# Side-chain substitutions at the interface of a minibinder with an IS605 OrfB transposase

The starting design was an 88-residue minibinder that rested its first and third helices against a transposase of the IS605 OrfB family. The target sequence used may represent a single domain of that protein.

Target: MRAYKFRIYPNKEQIKKIDYILDLSYNLYNAMLEQRKMAYELKKDFYYNINVNYTYQQNQLPELKKEFPEYKYIYSQVLQDVANRLDKAYDNFFRRINEKEKGKK

Starting design: QDEGLSFPERAANLFKRRIRKILLKNLYRKSRNLSKSQKEAFEKAKKEALGQDSAKGVRDIMKDFLDKNNVKLMSEEEAEAAEAAESQ

Predicted complex (target, then binder):
Amino acid sequence: MRAYKFRIYPNKEQIKKIDYILDLSYNLYNAMLEQRKMAYELKKDFYYNINVNYTYQQNQLPELKKEFPEYKYIYSQVLQDVANRLDKAYDNFFRRINEKEKGKK
Amino acid sequence: QDEGLSFPERAANLFKRRIRKILLKNLYRKSRNLSKSQKEAFEKAKKEALGQDSAKGVRDIMKDFLDKNNVKLMSEEEAEAAEAAESQ
């Protein structure tokens, strides 16, 4: 049986809600990425010790929800998953940089 | 510059402002013996740097402050030692 009647047949309102949640999640991912990029760039010149990691960014979510109530409509597990996916992508990025410089070490 | 920014850009600015605040706190910690006029110059530079959207803008402002005021930053070890000496 190839009819997926019980699986996914959202109406137009439900599609708009899903798209809105995806947009918010994407925007959060990019905001967290921008934060890590700025921390990395400033660390090089000013010799300061800040580690913007998964735990740091996860702990910022309560303040995000206070400043942007739109994120209150998203399950906390979804927002935590965004932070986790960024953390894994960031680790892969630095692993590849280190592999490109393997001949130097 | 938050004025005229979209909702997603304001969220990114919230998180980047946290990084700028931490940097500026650490720079002040490592520039401990500022004169009264140097403290005033630092506060002016800090206000400008907190408004910057990019790492380059923050860097340029703070390096300019350090150069114009002949401020020499302590190492992390020196700053820790100074803080330990003040604590009882």

The binder's first helix began beside target Phe68, crossed the helical surface bearing Ala31, Gln35 and Met38, and reached the loop around Tyr48. Its third helix lay against target Leu42, Asp45 and Phe46. All structures and effects on binding described here came from structure prediction, and none from laboratory measurement. At each step, a variant was made from the working design, the best so far, and compared with it.

## The target's loop edge

The first step concerned K30R, which was predicted to help binding. Lys30, on the binder's first helix, had only grazed target Phe46 and Tyr47, whereas Arg30 formed a hydrogen bond to the backbone of Phe46. Arginine's longer reach and additional donor groups probably made that bond accessible. Binder Lys63 also gained a hydrogen bond to the backbone of target Asp45, although some packing was lost elsewhere. K30R was carried forward.

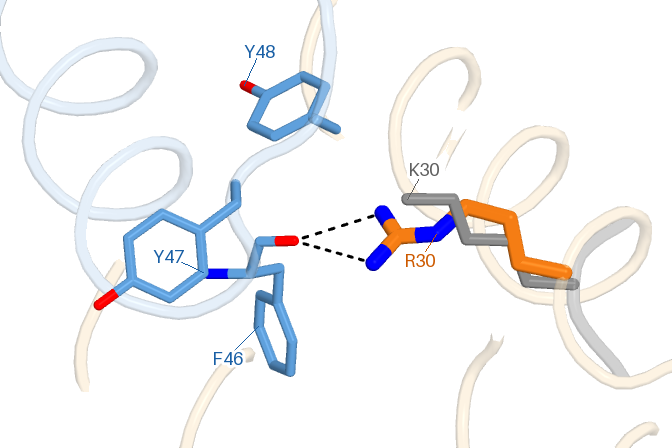
K30R beside target Phe46, Tyr47 and Tyr48, with the old side chain in gray, the new one in orange and target residues in blue. Throughout, dashed lines are the polar contacts of just the one model drawn; the text goes by what most predictions agree on, which may be fewer bonds.

For E76I, the computed effect on binding was neutral. Glu76, on the binder's fourth helix, had hydrogen-bonded to the backbone of target Asn49, while isoleucine made no lasting contact. The bond apparently contributed little, as is common where water competes for the same groups. Glu76 was retained.

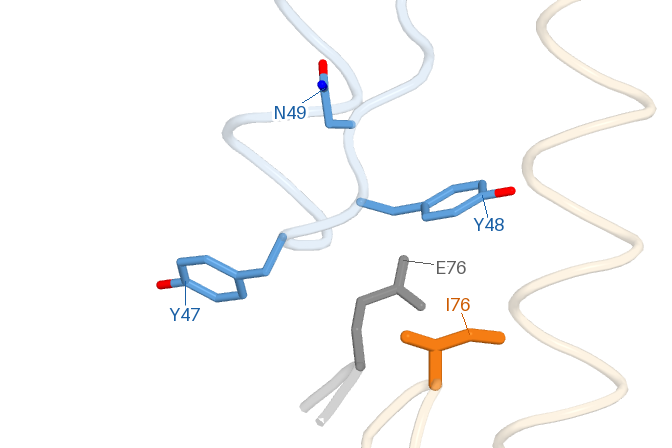
E76I near target Tyr47, Tyr48 and Asn49.

## The central helical surface and its flank

By the model's reckoning, the I19V variant bound about as well as the working design. Valine kept the packing of binder Ile19 against target Gln35, Met38 and Ala39, and binder Ile22 regained a contact with target Tyr56. A slightly smaller branched hydrophobe thus seemed adequate here, but offered no advantage, and Ile19 stayed.

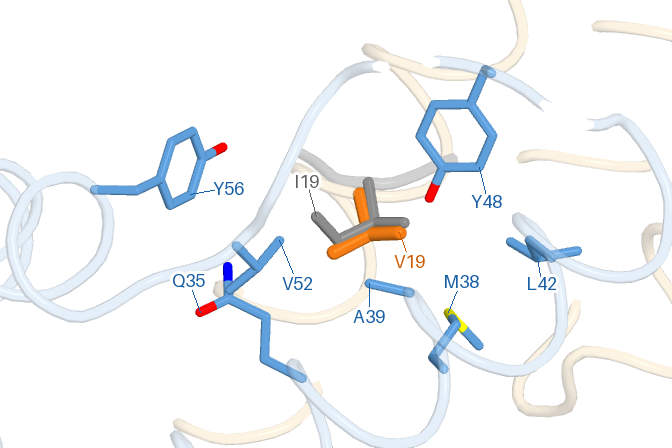
I19V among target Gln35, Met38, Ala39 and Tyr56.

The next step was F15V, which was predicted to hurt binding severely. Binder Phe15 had nestled among target Leu28, Ala31, Met32, Gln35, Gln60 and Leu64, with a backbone hydrogen bond to Gln35. With valine, the binder could not be placed reliably on the target. The short side chain probably left much of this largely nonpolar pocket empty, and the variant was set aside.

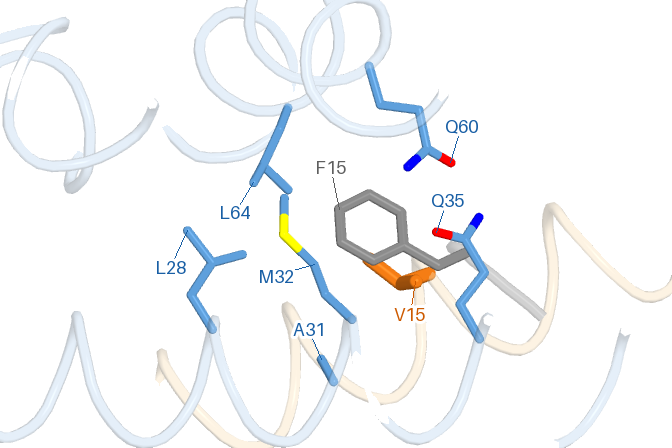
F15V among target Leu28, Ala31, Met32, Gln35, Gln60 and Leu64.

K63R had a neutral effect on modelled binding. Like lysine, arginine at this position on the binder's third helix hydrogen-bonded to the backbone of target Asp45 and lay against Phe46. The two long, basic side chains appeared interchangeable despite some added packing elsewhere, and Lys63 remained.

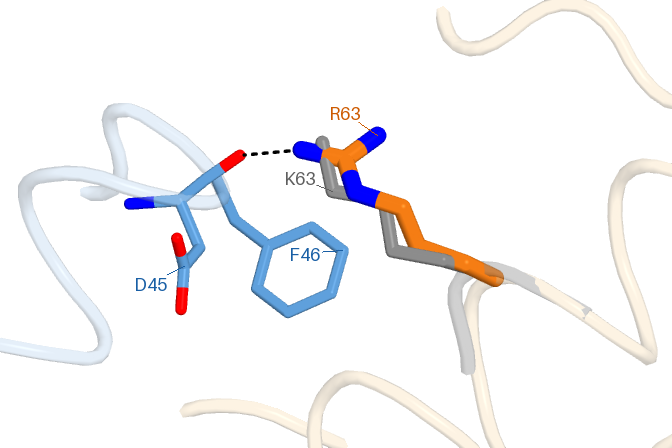
K63R beside target Asp45 and Phe46.

The model judged the I19R variant a far weaker binder than the working design. Binder Ile19 had covered target Gln35, Met38 and Ala39, but the arginine variant yielded no dependable complex. Since valine had been tolerated, a likely cause was the burial of a charged group against a mostly nonpolar surface. The substitution was not kept.

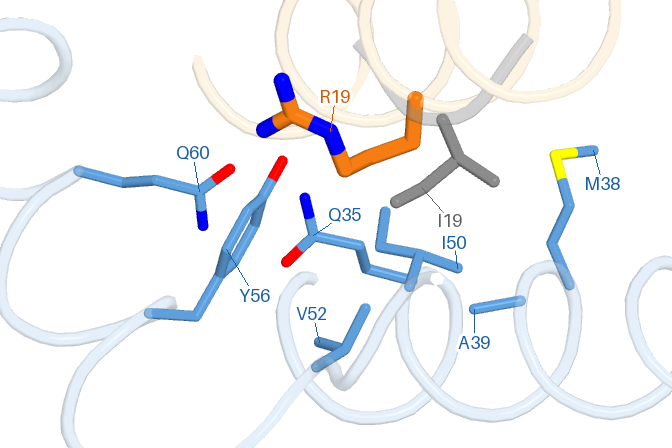
I19R laid onto the working design's pose, near target Gln35, Met38, Ala39 and Val52.

## The two ends of the interface

At the start of the binder's first helix, F7R was predicted to help binding. Phe7 had touched target Leu24, Phe68, Glu70 and Tyr71. Arg7 kept the contact with Phe68 and formed a salt bridge with Glu70, suggesting that charge pairing could stand in for aromatic packing at this edge. Elsewhere, binder Arg59 gained contact with target Phe46, and binder Leu14 lost it with target Glu67. F7R joined K30R in the working design.

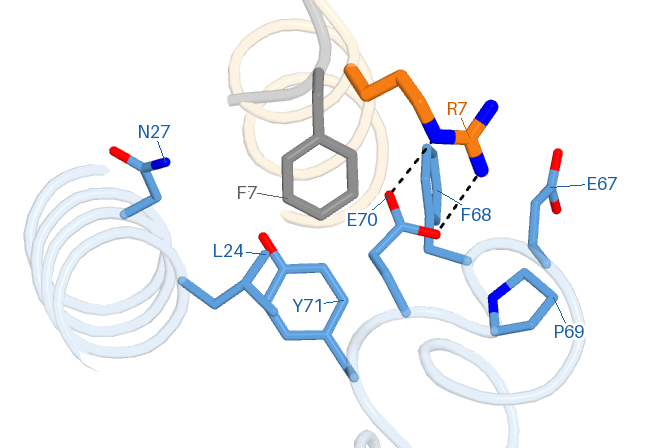
F7R near target Leu24, Phe68, Glu70 and Tyr71.

For A55D, the computed effect was strongly unfavorable. Ala55, on the binder's third helix, had sat against target Glu41 and Leu42, and the variant had no well-defined binding mode. Aspartate would plausibly be repelled by the glutamate and poorly solvated beside the leucine. Ala55 was retained.

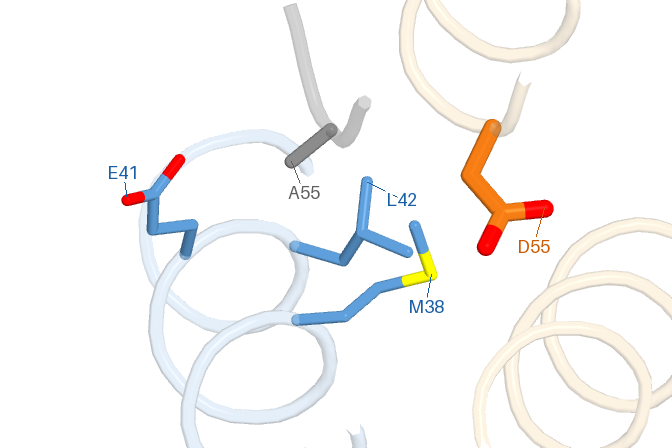
A55D laid onto the working design's pose, beside target Met38, Glu41 and Leu42.

In the model's estimate, the M62W variant bound far more weakly than the working design. Both side chains touched target Phe46, but with tryptophan, binder Lys63 lost its packing against that ring and binder Glu76 lost its packing against target Tyr48. Binder Ala55 gained contact with target Met38. The bulky indole may have displaced its neighbours, although these modest changes did not explain the size of the loss. Met62 stayed.

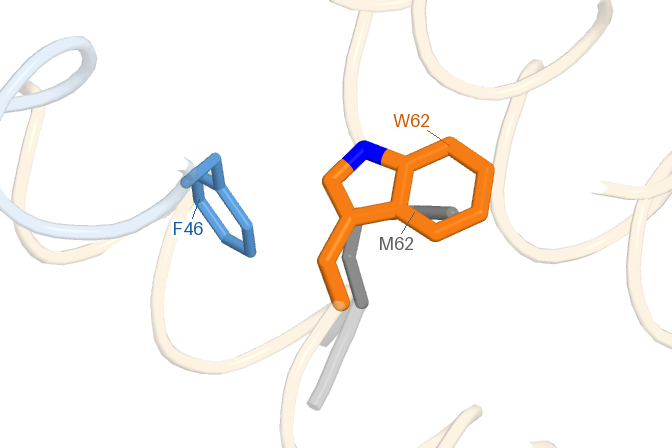
M62W beside target Phe46.

## Along the binder's first helix

The following step combined R7K+F15R, which was predicted to hurt binding greatly. Binder Arg7 had paired with target Glu70, and binder Phe15 had occupied the pocket lined by target Leu28, Met32 and Leu64. No reliable arrangement emerged for the variant. Lysine preserved the charge at position 7, so arginine in the nonpolar pocket was the likelier cause, but the step did not separate the two. Neither was kept.

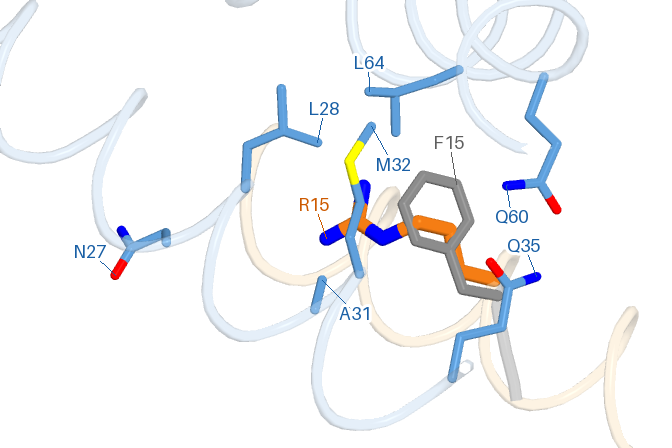
F15R laid onto the working design's pose, among target Leu28, Ala31, Met32 and Leu64.

L27V was unfavorable for modelled binding. Valine still touched target Phe46, as binder Leu27 had, but packing was lost elsewhere against target Glu34, Tyr48 and Ile50, while binder Lys63 gained a salt bridge with target Asp45. Valine's shorter reach and lower helix propensity may have altered how the helix sat. The working design kept Leu27.

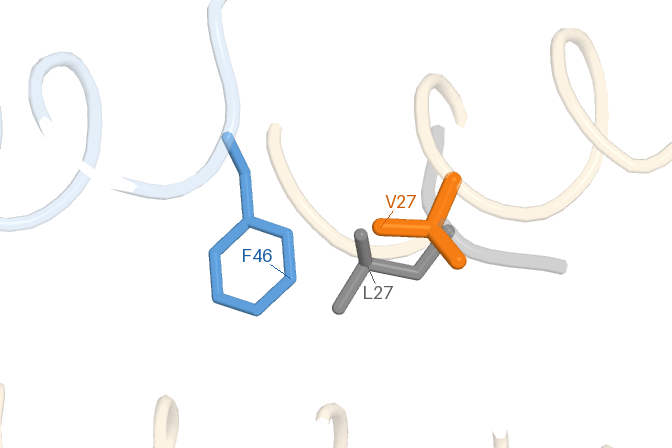
L27V beside target Phe46.

By the model's reckoning, the K16E+L23V variant was a much weaker binder than the working design. Binder Lys16 had formed a salt bridge with target Glu34; glutamate still touched target Met38 but brought a like charge close to Glu34. Binder Val23 retained leucine's contacts with target Leu42 and Phe46. Repulsion offered the more obvious explanation, although a cost from the smaller hydrophobe could not be excluded. Both substitutions were dropped.

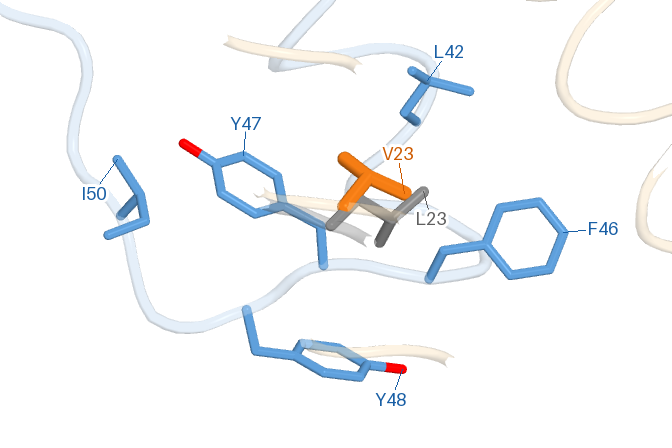
L23V near target Leu42, Phe46 and Tyr48.

Next came A12Y, which was predicted to hurt binding severely. Binder Ala12 had faced target Ala31, and with tyrosine the model could not settle on a complex. Opposed alanines allow helices to approach closely, so there was probably no room for an aromatic ring. Ala12 remained.

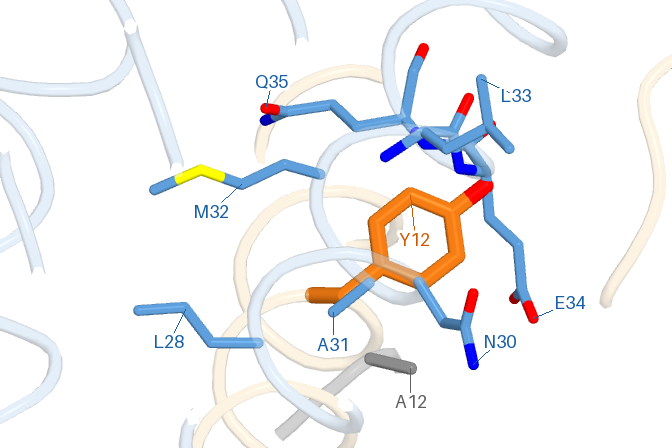
A12Y laid onto the working design's pose, near target Asn30, Ala31 and Glu34.

For A11V, the computed effect was favorable. Binder Ala11 had touched target Phe68, and valine reached target Ala31 as well, presumably filling a small nonpolar gap. Binder Arg7 also gained a salt bridge with target Asp23 and packing against Leu24, while binder Phe15 lost contact with target Leu64. A11V entered the working design.

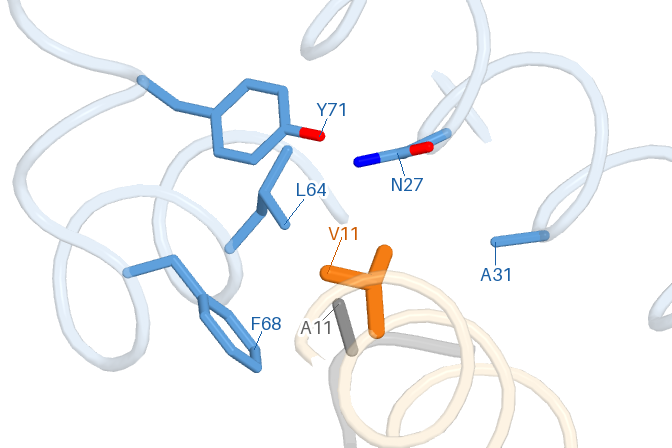
A11V among target Asn27, Ala31, Leu64 and Phe68.

The model rated the R7F variant about as good a binder as the working design. Restoring phenylalanine exchanged salt bridges with target Asp23 and Glu70 for packing against Glu70 and Tyr71, while contacts with Leu24 and Phe68 persisted. Arginine's earlier advantage therefore seemed to depend on context, perhaps mattering less once binder Val11 supplied packing nearby. Arg7 stayed.

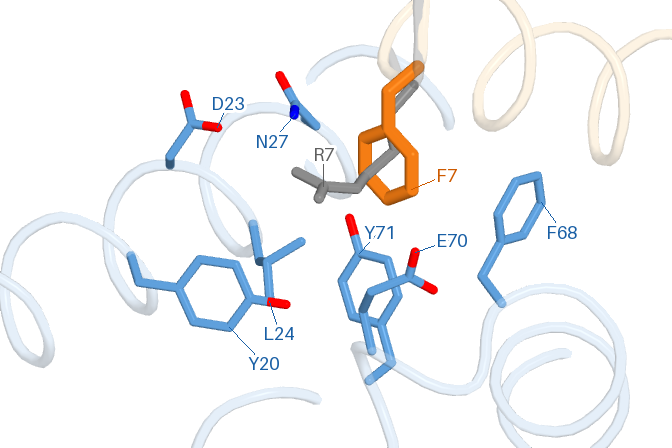
R7F near target Asp23, Leu24, Phe68, Glu70 and Tyr71.

## Target Asp45 and the surface between helix and loop

On the binder's third helix, R59L was predicted to hurt binding greatly. Arg59 had formed a salt bridge with target Asp45, whereas leucine only packed against Leu42, Asp45 and Phe46. Binder Glu76 also lost its hydrogen bond to target Asn49. Arginine's charge pairing probably mattered, since neither the added packing nor a new salt bridge from binder Lys63 to Asp45 made up the loss. Arg59 was retained.

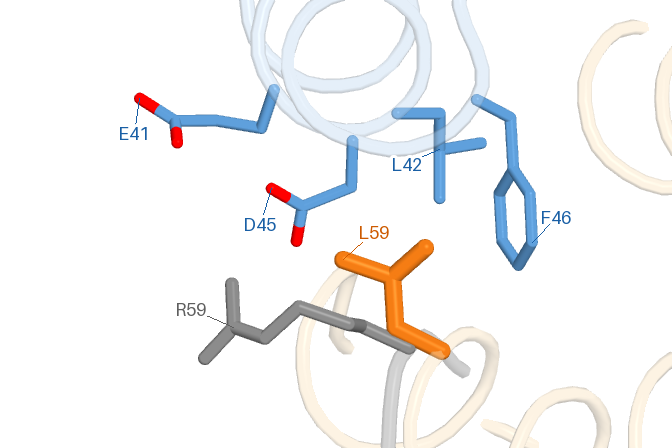
R59L beside target Glu41, Leu42, Asp45 and Phe46.

I19F+D53T had a favorable effect on modelled binding. Binder Phe19 kept isoleucine's contacts with target Gln35, Met38 and Ala39 and extended to Tyr48, Ile50 and Val52 in the target's loop. Position 53, in a binder loop, only brushed target Met38 as either aspartate or threonine. Among other shifts, binder Arg7 lost its contacts with target Asp23 and Leu24. The ring's broader packing was the likelier source of the gain, but neither substitution was tested alone. Both were carried forward.

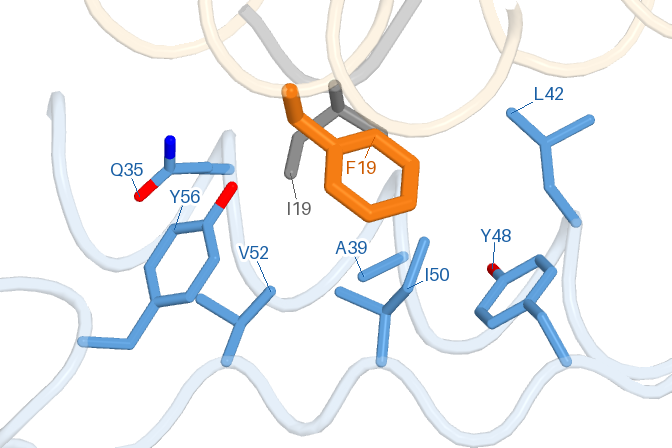
I19F among target Gln35, Ala39, Tyr48, Ile50 and Val52.

## The interface as a whole

The best design of the series carried F7R+A11V+I19F+K30R+D53T. It was predicted to bind far better than the starting design, and its interface was modelled with confidence.

Final design: QDEGLSRPERVANLFKRRFRKILLKNLYRRSRNLSKSQKEAFEKAKKEALGQTSAKGVRDIMKDFLDKNNVKLMSEEEAEAAEAAESQ

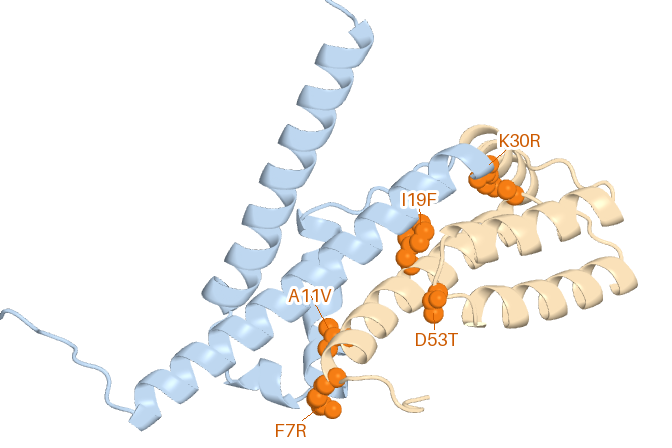
The final complex, with the target in pale blue, the binder in pale orange and side chains that differ from the start as orange spheres.

The predictions favored a closely fitted hydrophobic face on the binder's first helix. Phe15 filled the pocket around target Leu28 and Met32, flanked by valine at binder position 11 and a small residue at 12. Position 19 suited nonpolar side chains, with phenylalanine, tested only alongside Thr53, spanning the target's helix and loop. Binder Leu23, Leu27, Ala55 and Met62 covered target Leu42 and Phe46.

Around this core, the predictions favored basic binder residues: Arg59 paired with target Asp45, Arg30 bonded to the backbone of target Phe46 and, less certainly, Lys16 paired with target Glu34. Binder position 63 accepted lysine or arginine, 76 tolerated the loss of its hydrogen bond, and 7 accepted arginine or phenylalanine once Val11 was present. The changes to avoid, by these predictions, were charge in the hydrophobic core, acidic residues beside the target's glutamates, loss of the charge at binder position 59, shorter side chains at 15 and 27, and bulky rings at 12 and 62.